Variants of an antibody Fv against argininosuccinate lyase

The target was argininosuccinate lyase from Alphaproteobacteria, possibly a single domain of it: MRYGFAALLATVVASPALAEDLVFTLVNESSHTIVEMYVSPVEQEDWGENILTVEEVAPGTGGDVTIADGLDVCDYDIRLVSAEGGDTNVTQNLCEMTTLTVSD

The starting Fv, with VH and VL each numbered sequentially, was: VH: EVQLVQSGAEVKKPGESLKISCKGSGYDFTNYGIGWVRQMPGKGLEWMGMIKPVVLYAYYSEKFKVQVTISADKSISTAYLQWSSLKASDTAMYYCARELNTFGDKSDYWGQGTLVTVSS VL: DIVMTQTPLSLSVTPGQPASISCRSSQSVLYSRYTNSLHWYLQKPGQSPQLLIYEASYRASGVPDRFSGSGSGTDFTLKISRVEAEDVGVYYCMQYYQKPSTFGQGTKVEIK

The predicted pose of the binder on its target:
């Protein structure tokens, strides 16, 4: 199975902070078409805006996602919304595990 | 087969400490959050909080935030609910439940419950 | 906190007759355009709660098709098309739109 990789760029209003942008790879190994993605530091419990820069991430595809919220944190909740119905919330240390694989 | 197995019933006195457990098996424990739900005698369900074992972060309902500690030990696939000083009002059934995965098997998994009785 | 209000709180049903339970949230639990962040649970006498309906309208694995959920935003309904003896228990709605998650008060369903 080959993944289609596309660069996904999400921008949040950057602050003049020392924190670097956080980049991770989303790999959609599920049967779901992902149409929205939201992230929140685990301690904030506030999702903000949809960070997908494409309309959808089809099954068997993926790409890079950039979090540019100006924060120096690693632990995020990630909410994914399916066009086929449902959502899922996954939690990951995105500094150590730079690939998020979504599966059924 | 996915299972959540809780520790057995407890009879305690006010002021004593207690730690009850919820052991998950049949799945990758770190991939799913574990929630805790209280049911006082004759009452409804109350969400107390949850833990995300992958990052060991616990979320609490404000009502319970200072009353209990939620923790986990990933090496033995076990989540815990803990009191430093029990009160009679803590008498209740306590359930653990695994976070639902709506992309996946759409199955719900609850522990069998742990009855905690606190009486003088 | 989001308050979940169920009506009725108690329901007595002749076997084979339909039943309907309402759940209303104090604010919308519709996440995005797609997902109502609301589940329905049944707690049978002496048992742990079990999931019946997830995301307002989808049946959980193994749930008979006589159970259906509907609604969006703030108003939700669980229907049982033909109540059977095994359906006795307390039904709860729960929102997971924001933390803390909250349950409704419960609706006790009995056979008369």
């Amino acid at each position: 199975m080959r993944y289609g990789f596309a660069a996904l760029l999400a921008t949040v209003v950057a602050s003049p902070a020392l924190a670097e942008d956080l980049v991770f790879t989303l790999v959609n190994e599920s049967s779901h078409t992902i149409v929205e993605m939201y992230v929140s530091p685990v301690e904030q419990e506030d999702w903000g805006e949809n960070i997908l820069t494409v309309e959808e991430v089809a099954p068997g595809t993926g790409g890079d996602v950039t979090i540019a919220d100006g924060l120096d944190v690693c632990d995020y909740d990630i909410r994914l919304v399916s066009a086929e119905g449902g959502d899922t919330n996954v939690t990951q240390n995105l500094c150590e595990m730079t690939t998020l694989t979504v599966s059924d | 087969e996915v299972q959540l197995v809780q520790s057995g019933a407890e009879v305690k006195k006010p002021g004593e400490s207690l730690k009850i457990s919820c052991k998950g098996s049949g799945y990758d424990f770190t991939n799913y959050g574990i929630g805790w739900v209280r049911q006082m005698p004759g009452k409804g369900l109350e969400w107390m909080g949850m833990i995300k074992p992958v990052v060991l972060y616990a979320y609490y309902s404000e009502k319970f935030k200072v009353q209990v500690t939620i923790s986990a030990d990933k090496s033995i696939s076990t989540a815990y609910l803990q009191w430093s000083s029990l009160k009679a009002s803590d008498t209740a059934m306590y359930y653990c439940a695994r976070e639902l995965n709506t992309f996946g098997d759409k199955s719900d998994y609850w522990g069998q419950g742990t009855l905690v009785t606190v009486s003088s | 906190d989001i308050v979940m209000t169920q009506t009725p709180l108690s329901l007595s049903v002749t076997p084979g007759q339909p039943a309907s339970i309402s759940c209303r949230s104090s604010q919308s639990v519709l996440y995005s355009r797609y997902t109502n962040s609301l589940h329905w649970y049944l707690q049978k006498p002496g048992q742990s709660p079990q999931l019946l309906i997830y995301e307002a309208s989808y049946r959980a694995s193994g749930v008979p098709d006589r159970f259906s959920g509907s609604g969006s935003g703030t108003d939700f309904t669980l229907k049982i098309s033909r109540v059977e003896a095994e359906d006795v228990g307390v039904y709860y709605c729960m929102q997971y739109y924001q933390k803390p998650s909250t349950f409704g008060q419960g609706t006790k369903v009995e056979i008369k």

Nothing here was measured: the structures were predicted, and every change in binding was judged from a model's assessment of the interface.

1. The swap VL Y31F strengthened predicted binding, and this candidate became the running best. The tyrosine had rested against target Tyr38, Trp47 and Arg79, and phenylalanine kept all three while also reaching Val81. The patch is largely aromatic and aliphatic, so a ring without the hydroxyl probably sat there more comfortably.

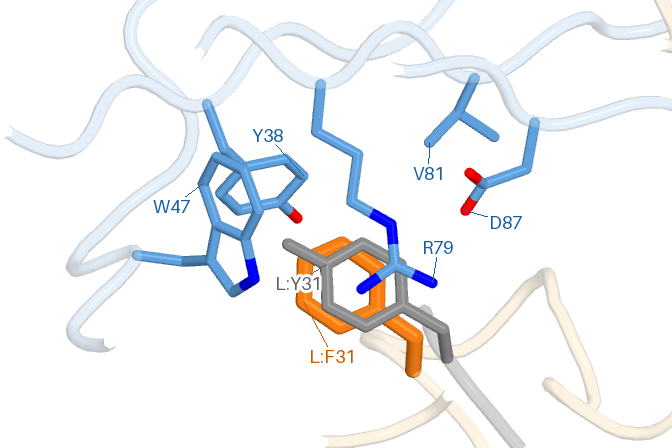
VL Y31F, with the old side chain gray, the new one orange, and target Tyr38, Trp47, Arg79 and Val81 blue. Only one of the repeated predictions is pictured each time, with dashes for its possible hydrogen bonds; the discussion ignores those that don't recur across predictions.

2. With VH K52F, predicted binding was weaker than in the running best. The lysine had made a salt bridge to target Asp77 and a hydrogen bond to Thr91. Phenylalanine kept only the packing against Thr91, and VH Tyr59 also lost its hydrogen bond to Asp77. A nonpolar ring seemed a poor match for these polar neighbours.

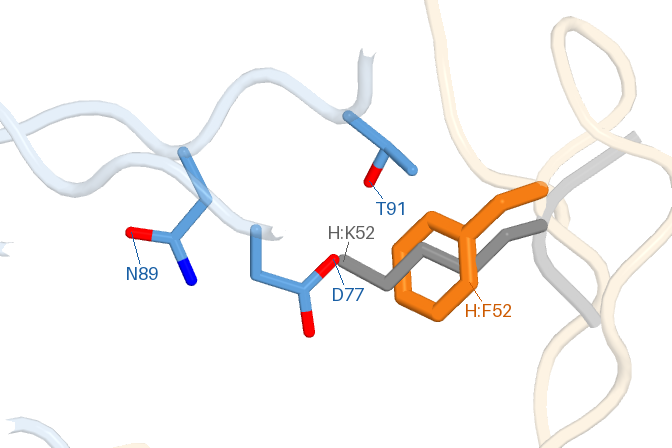
VH K52F beside target Asp77, Asn89 and Thr91.

3. Pairing VH K52L with VL Y58S also weakened predicted binding. Leucine lay against target Thr91 but made neither of the lysine's polar interactions. The serine gave up the tyrosine's contact with target Gly85, while VL Ser32 picked up target Tyr38. Either swap could have been responsible, although the leucine shared the shortcoming of the phenylalanine before it.

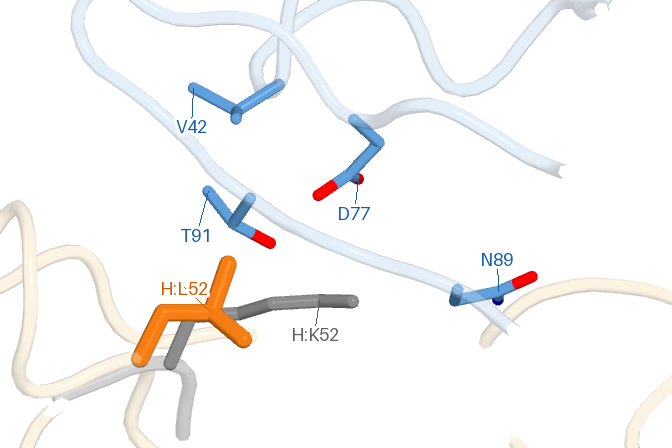
VH K52L with target Val42, Asp77, Asn89 and Thr91.

4. VH T102H left predicted binding about where it was, and the running best stood. Histidine preserved the threonine's hydrogen bond to the backbone of target Asp87 and added packing against Asp87 and Thr88. Next door, however, VH Asn101 lost its hydrogen bond to Thr88, so the gain and the loss may have cancelled.

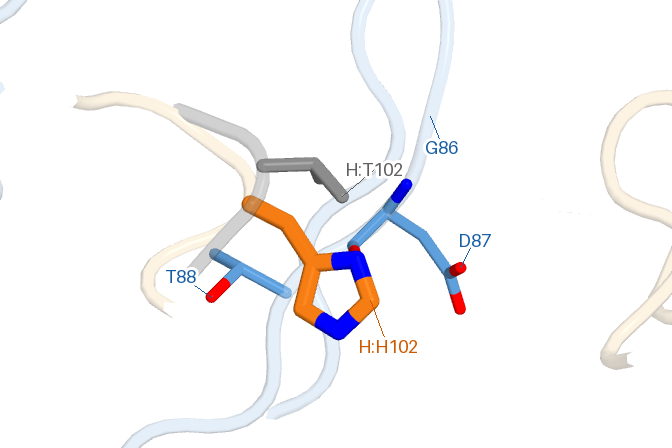
VH T102H alongside target Gly86, Asp87 and Thr88.

5. The candidate carrying VH K52E and VH K106H was predicted to bind about as well as the running best and was not kept. Glutamate replaced the salt bridge to target Asp77 with a nearby like charge, yet still touched and hydrogen-bonded to Thr91. The histidine lost only a glancing contact with target His32. Unless the two swaps offset each other, polarity seemed to matter more than positive charge at VH 52.

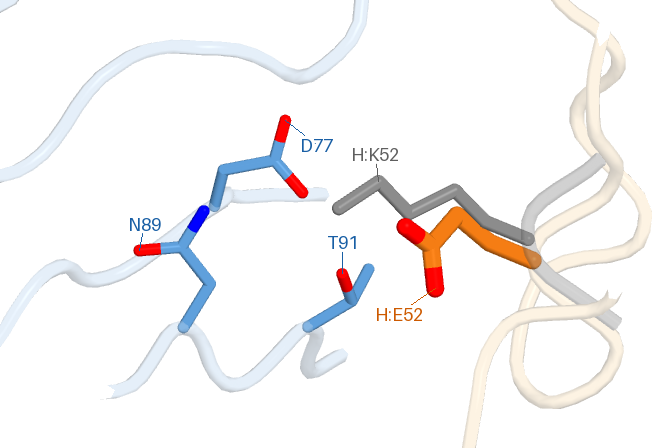
VH K52E near target Asp77, Asn89 and Thr91.

6. VL Y34V made no real difference to predicted binding, so the tyrosine stayed. Its ring had covered target Val35, Glu36 and Val81, whereas valine reached only Val81. Elsewhere VL Ser32 came against target Tyr38 and VL Lys99 gained a backbone hydrogen bond to target Glu45, which may have made up for the smaller side chain.

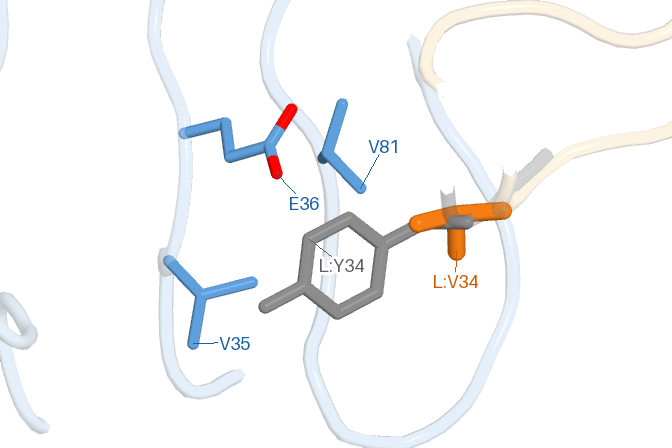
VL Y34V with target Val35, Glu36 and Val81.

7. Predicted binding held level after VH Y59F, which was not carried forward. Removing the hydroxyl cost hydrogen bonds to target Asp77 and the backbone of Val42, and the ring settled against Glu45 instead. VH Lys52 also lost its hydrogen bond to target Thr91, so none of these bonds appeared indispensable.

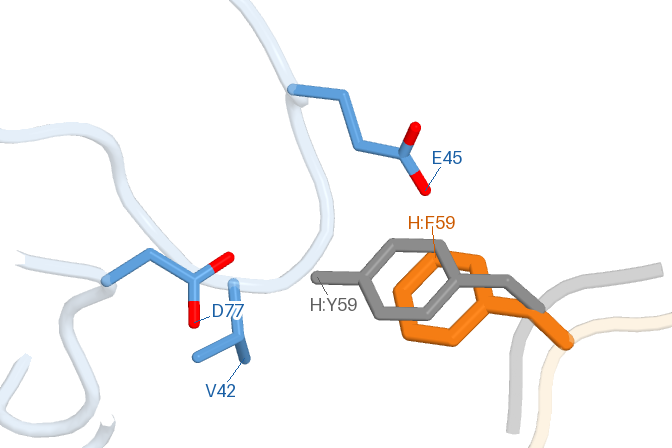
VH Y59F among target Val42, Glu45 and Asp77.

8. Introducing VH V55K and VH Y57K together made predicted binding much weaker. The valine had packed against target Asp75 and Thr91, and the tyrosine against Val42 and Glu43. With both replaced, the Fv could not be placed reliably, leaving no new contacts to interpret. Nearby acidic residues apparently did not make flexible lysines a substitute for that packing, though the loss could not be assigned to either swap.

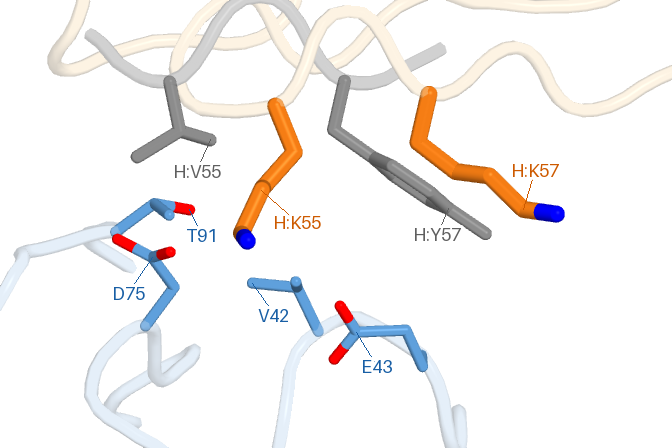
VH V55K and VH Y57K with target Val42, Glu43, Asp75 and Thr91.

9. VH V55R on its own gave weaker predicted binding. Arginine formed salt bridges to target Asp75 and Glu96, but the valine's packing on Asp75 and Thr91 disappeared. VH Lys52 also stopped packing against target Thr91, as did VH Tyr57 against target Glu43. The close fit of this loop was probably worth more than the charge pairs and the contacts gained at VL Ser32 and Lys99.

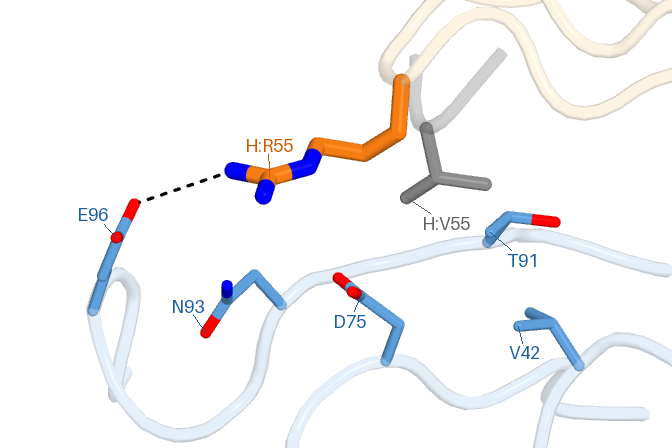
VH V55R near target Asp75, Thr91 and Glu96.

10. Predicted binding weakened with VL F31R, and phenylalanine remained in the running best. Arginine still lay along target Tyr38, Trp47 and Arg79, but it brought a positive charge close to Arg79. Both it and VL Tyr34 lost contact with target Val81. Repulsion and poorer nonpolar packing plausibly outweighed a new contact between VH Phe103 and target Gly86.

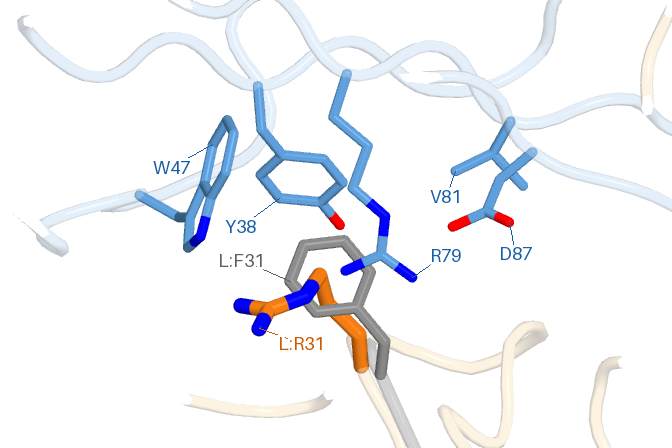
VL F31R with target Tyr38, Trp47, Arg79 and Val81.

11. VH N101Y gave stronger predicted binding and joined VL Y31F in the running best. Asparagine had offered a hydrogen bond to target Thr88. Tyrosine instead packed against Thr88 and Ser103 and hydrogen-bonded to the Ser103 backbone. The longer side chain probably helped by covering more surface while still finding a polar partner.

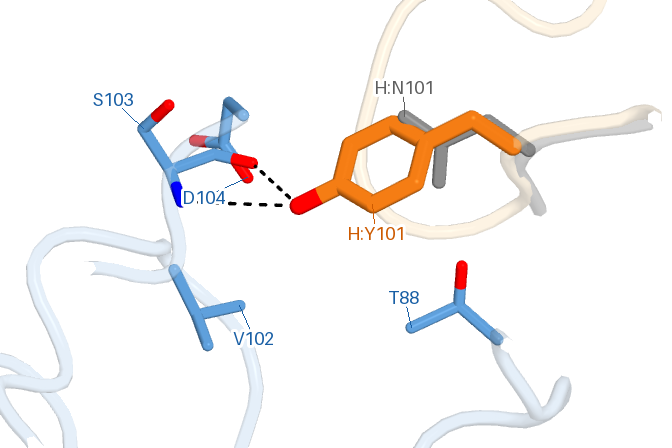
VH N101Y beside target Thr88, Val102, Ser103 and Asp104.

12. For the candidate combining VH V55Y and VH F103V, predicted binding was far weaker. VH Phe103 had nestled among target His32, Ile34, Leu80, Ser82, Thr88 and Val102, and VH Val55 against target Asp75 and Thr91. No dependable arrangement of the new complex emerged. Valine may have underfilled the first site, or tyrosine crowded the second, but the effects could not be separated.

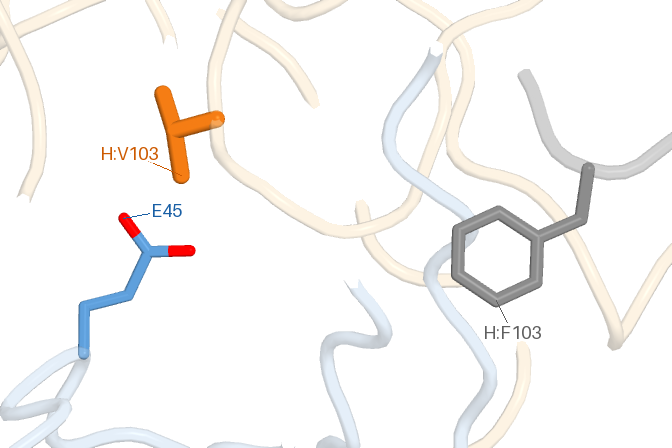
VH F103V, with the old binder laid onto the new pose and target Glu45 drawn.

13. VH Y101F weakened predicted binding, so the tyrosine was retained. Without the hydroxyl, both the hydrogen bond and the packing at target Ser103 were gone, and the ring merely grazed Thr88 and Val90. This suggested that the hydroxyl held the ring in place, in contrast to VL 31, where removing the same group had helped.

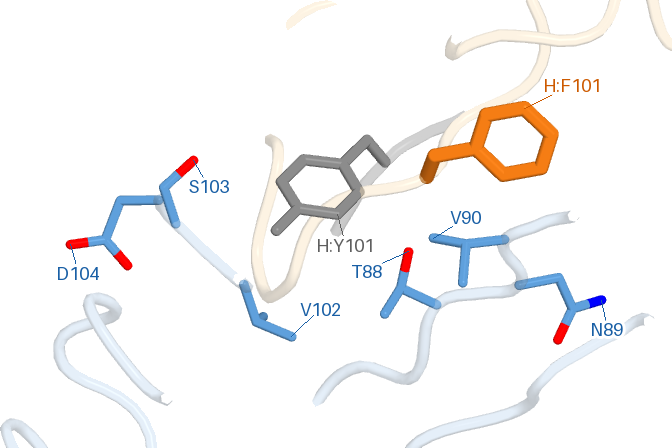
VH Y101F with target Thr88, Val90 and Ser103.

14. Together, VH D108G and VL P100Q made predicted binding much stronger, and both entered the running best. Neither position touched the target consistently, before or after. Elsewhere, VH Phe103 reached target Gly86, VL Thr35 met target Val81, and VL Tyr97 gained a backbone hydrogen bond to target Arg79. Salt bridges from VH Lys52 to target Asp77 and from VL Lys99 to target Glu45 were lost. These shifts did not readily explain so large a gain. Adding a glycine or removing a proline may have let the CDR3 loops settle differently, but neither swap was tested alone.

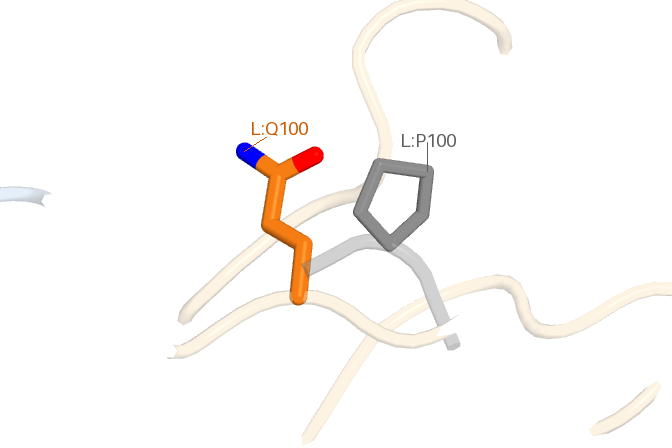
VL P100Q, with no target residue close enough to draw.

15. Combining VH Y59F with VL Y96D left predicted binding essentially unchanged, and neither was kept. The phenylalanine lost the tyrosine's contacts with target Val42 and Asp77. The aspartate gave up packing and a hydrogen bond at target Asp87 and only brushed Arg79. In possible compensation, VH Lys52 regained its salt bridge to Asp77, VH Glu99 hydrogen-bonded to target Asn89, and VL Lys99 touched target Gln44.

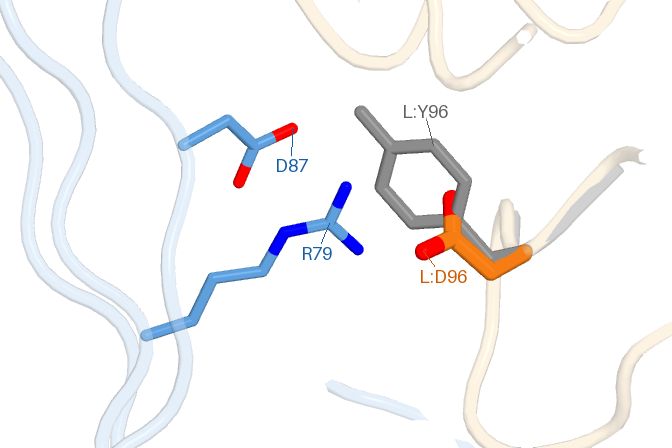
VL Y96D with target Arg79 and Asp87.

16. The candidate with VH T102S and VL S37D was predicted to bind more weakly. Serine kept the threonine's hydrogen bond to the backbone of target Asp87. The aspartate turned a hydrogen bond to target Arg79 into a salt bridge, but also sat close to the negative charge of Asp87. Links from VL Thr35, Tyr96 and Tyr97 to target Val81, Asp87 and Arg79, respectively, were lost. That made the aspartate the likelier cause, without proving it.

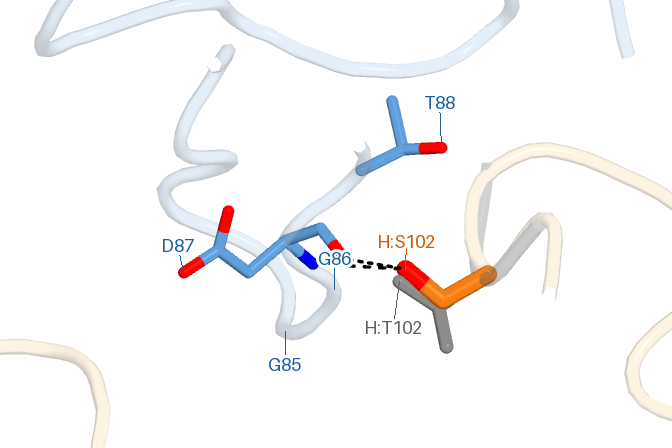
VH T102S beside target Gly85, Gly86, Asp87 and Thr88.

17. Little changed in predicted binding with VL Q98F, and the running best stood. Phenylalanine kept the glutamine's packing against target Asp46 but lost its hydrogen bond to the Trp47 backbone, and VL Thr35 slipped off target Val81. New contacts from VH Thr102, VL Phe31 and VL Lys99 to target Thr88, Val81 and Gln44, respectively, may have evened things out.

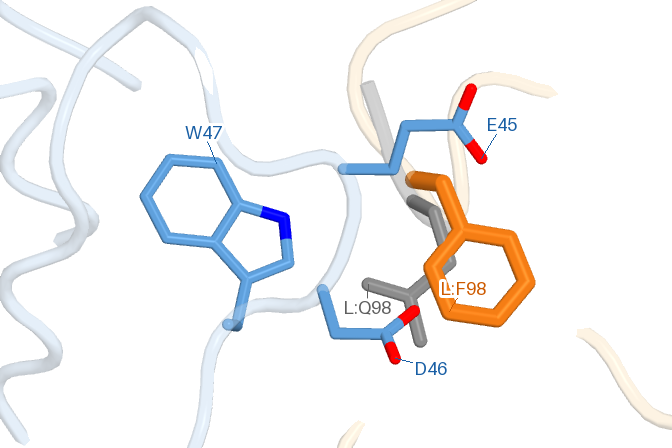
VL Q98F near target Glu45, Asp46 and Trp47.

The best design overall was candidate 14, which carried VH N101Y and D108G with VL Y31F and P100Q. Its interface was modelled with confidence, and its predicted binding was far stronger than that of the starting Fv. Its sequence was: VH: EVQLVQSGAEVKKPGESLKISCKGSGYDFTNYGIGWVRQMPGKGLEWMGMIKPVVLYAYYSEKFKVQVTISADKSISTAYLQWSSLKASDTAMYYCARELYTFGDKSGYWGQGTLVTVSS VL: DIVMTQTPLSLSVTPGQPASISCRSSQSVLFSRYTNSLHWYLQKPGQSPQLLIYEASYRASGVPDRFSGSGSGTDFTLKISRVEAEDVGVYYCMQYYQKQSTFGQGTKVEIK

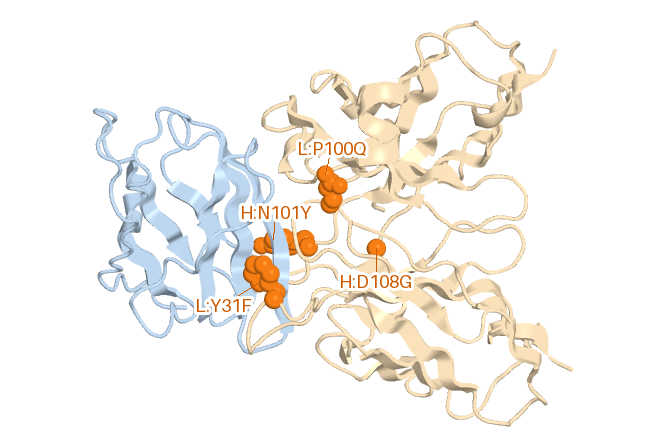
The whole final complex, with the target pale blue, the Fv pale orange, and side chains that differ from the start as orange spheres.

Against this target, the predictions favored well-seated aromatic rings: VH Phe103 in the patch around target Ile34, Leu80 and Val102, VL Phe31 against target Tyr38, Trp47 and Arg79, and VH Tyr101 with its hydroxyl reaching the backbone of target Ser103. Around target Val42, Asp75 and Thr91, they favored a polar side chain at VH 52 and a compact nonpolar one at VH 55, with VH Tyr57 packing alongside. They also favored VH Gly108 and VL Gln100 as a pair, although neither made steady contact. VH 59 and 102 and VL 34 and 98 tolerated the single swaps tried.

The predictions went against a nonpolar residue at VH 52, arginine at VH 55 or VL 31, and loss of the hydroxyl at VH 101. On the less certain evidence of paired swaps, they also argued against shrinking VH Phe103, lysines at VH 55 and 57, and an acid at VL 37 near target Asp87. New salt bridges did not improve predicted binding when they came at the cost of neighbouring packing.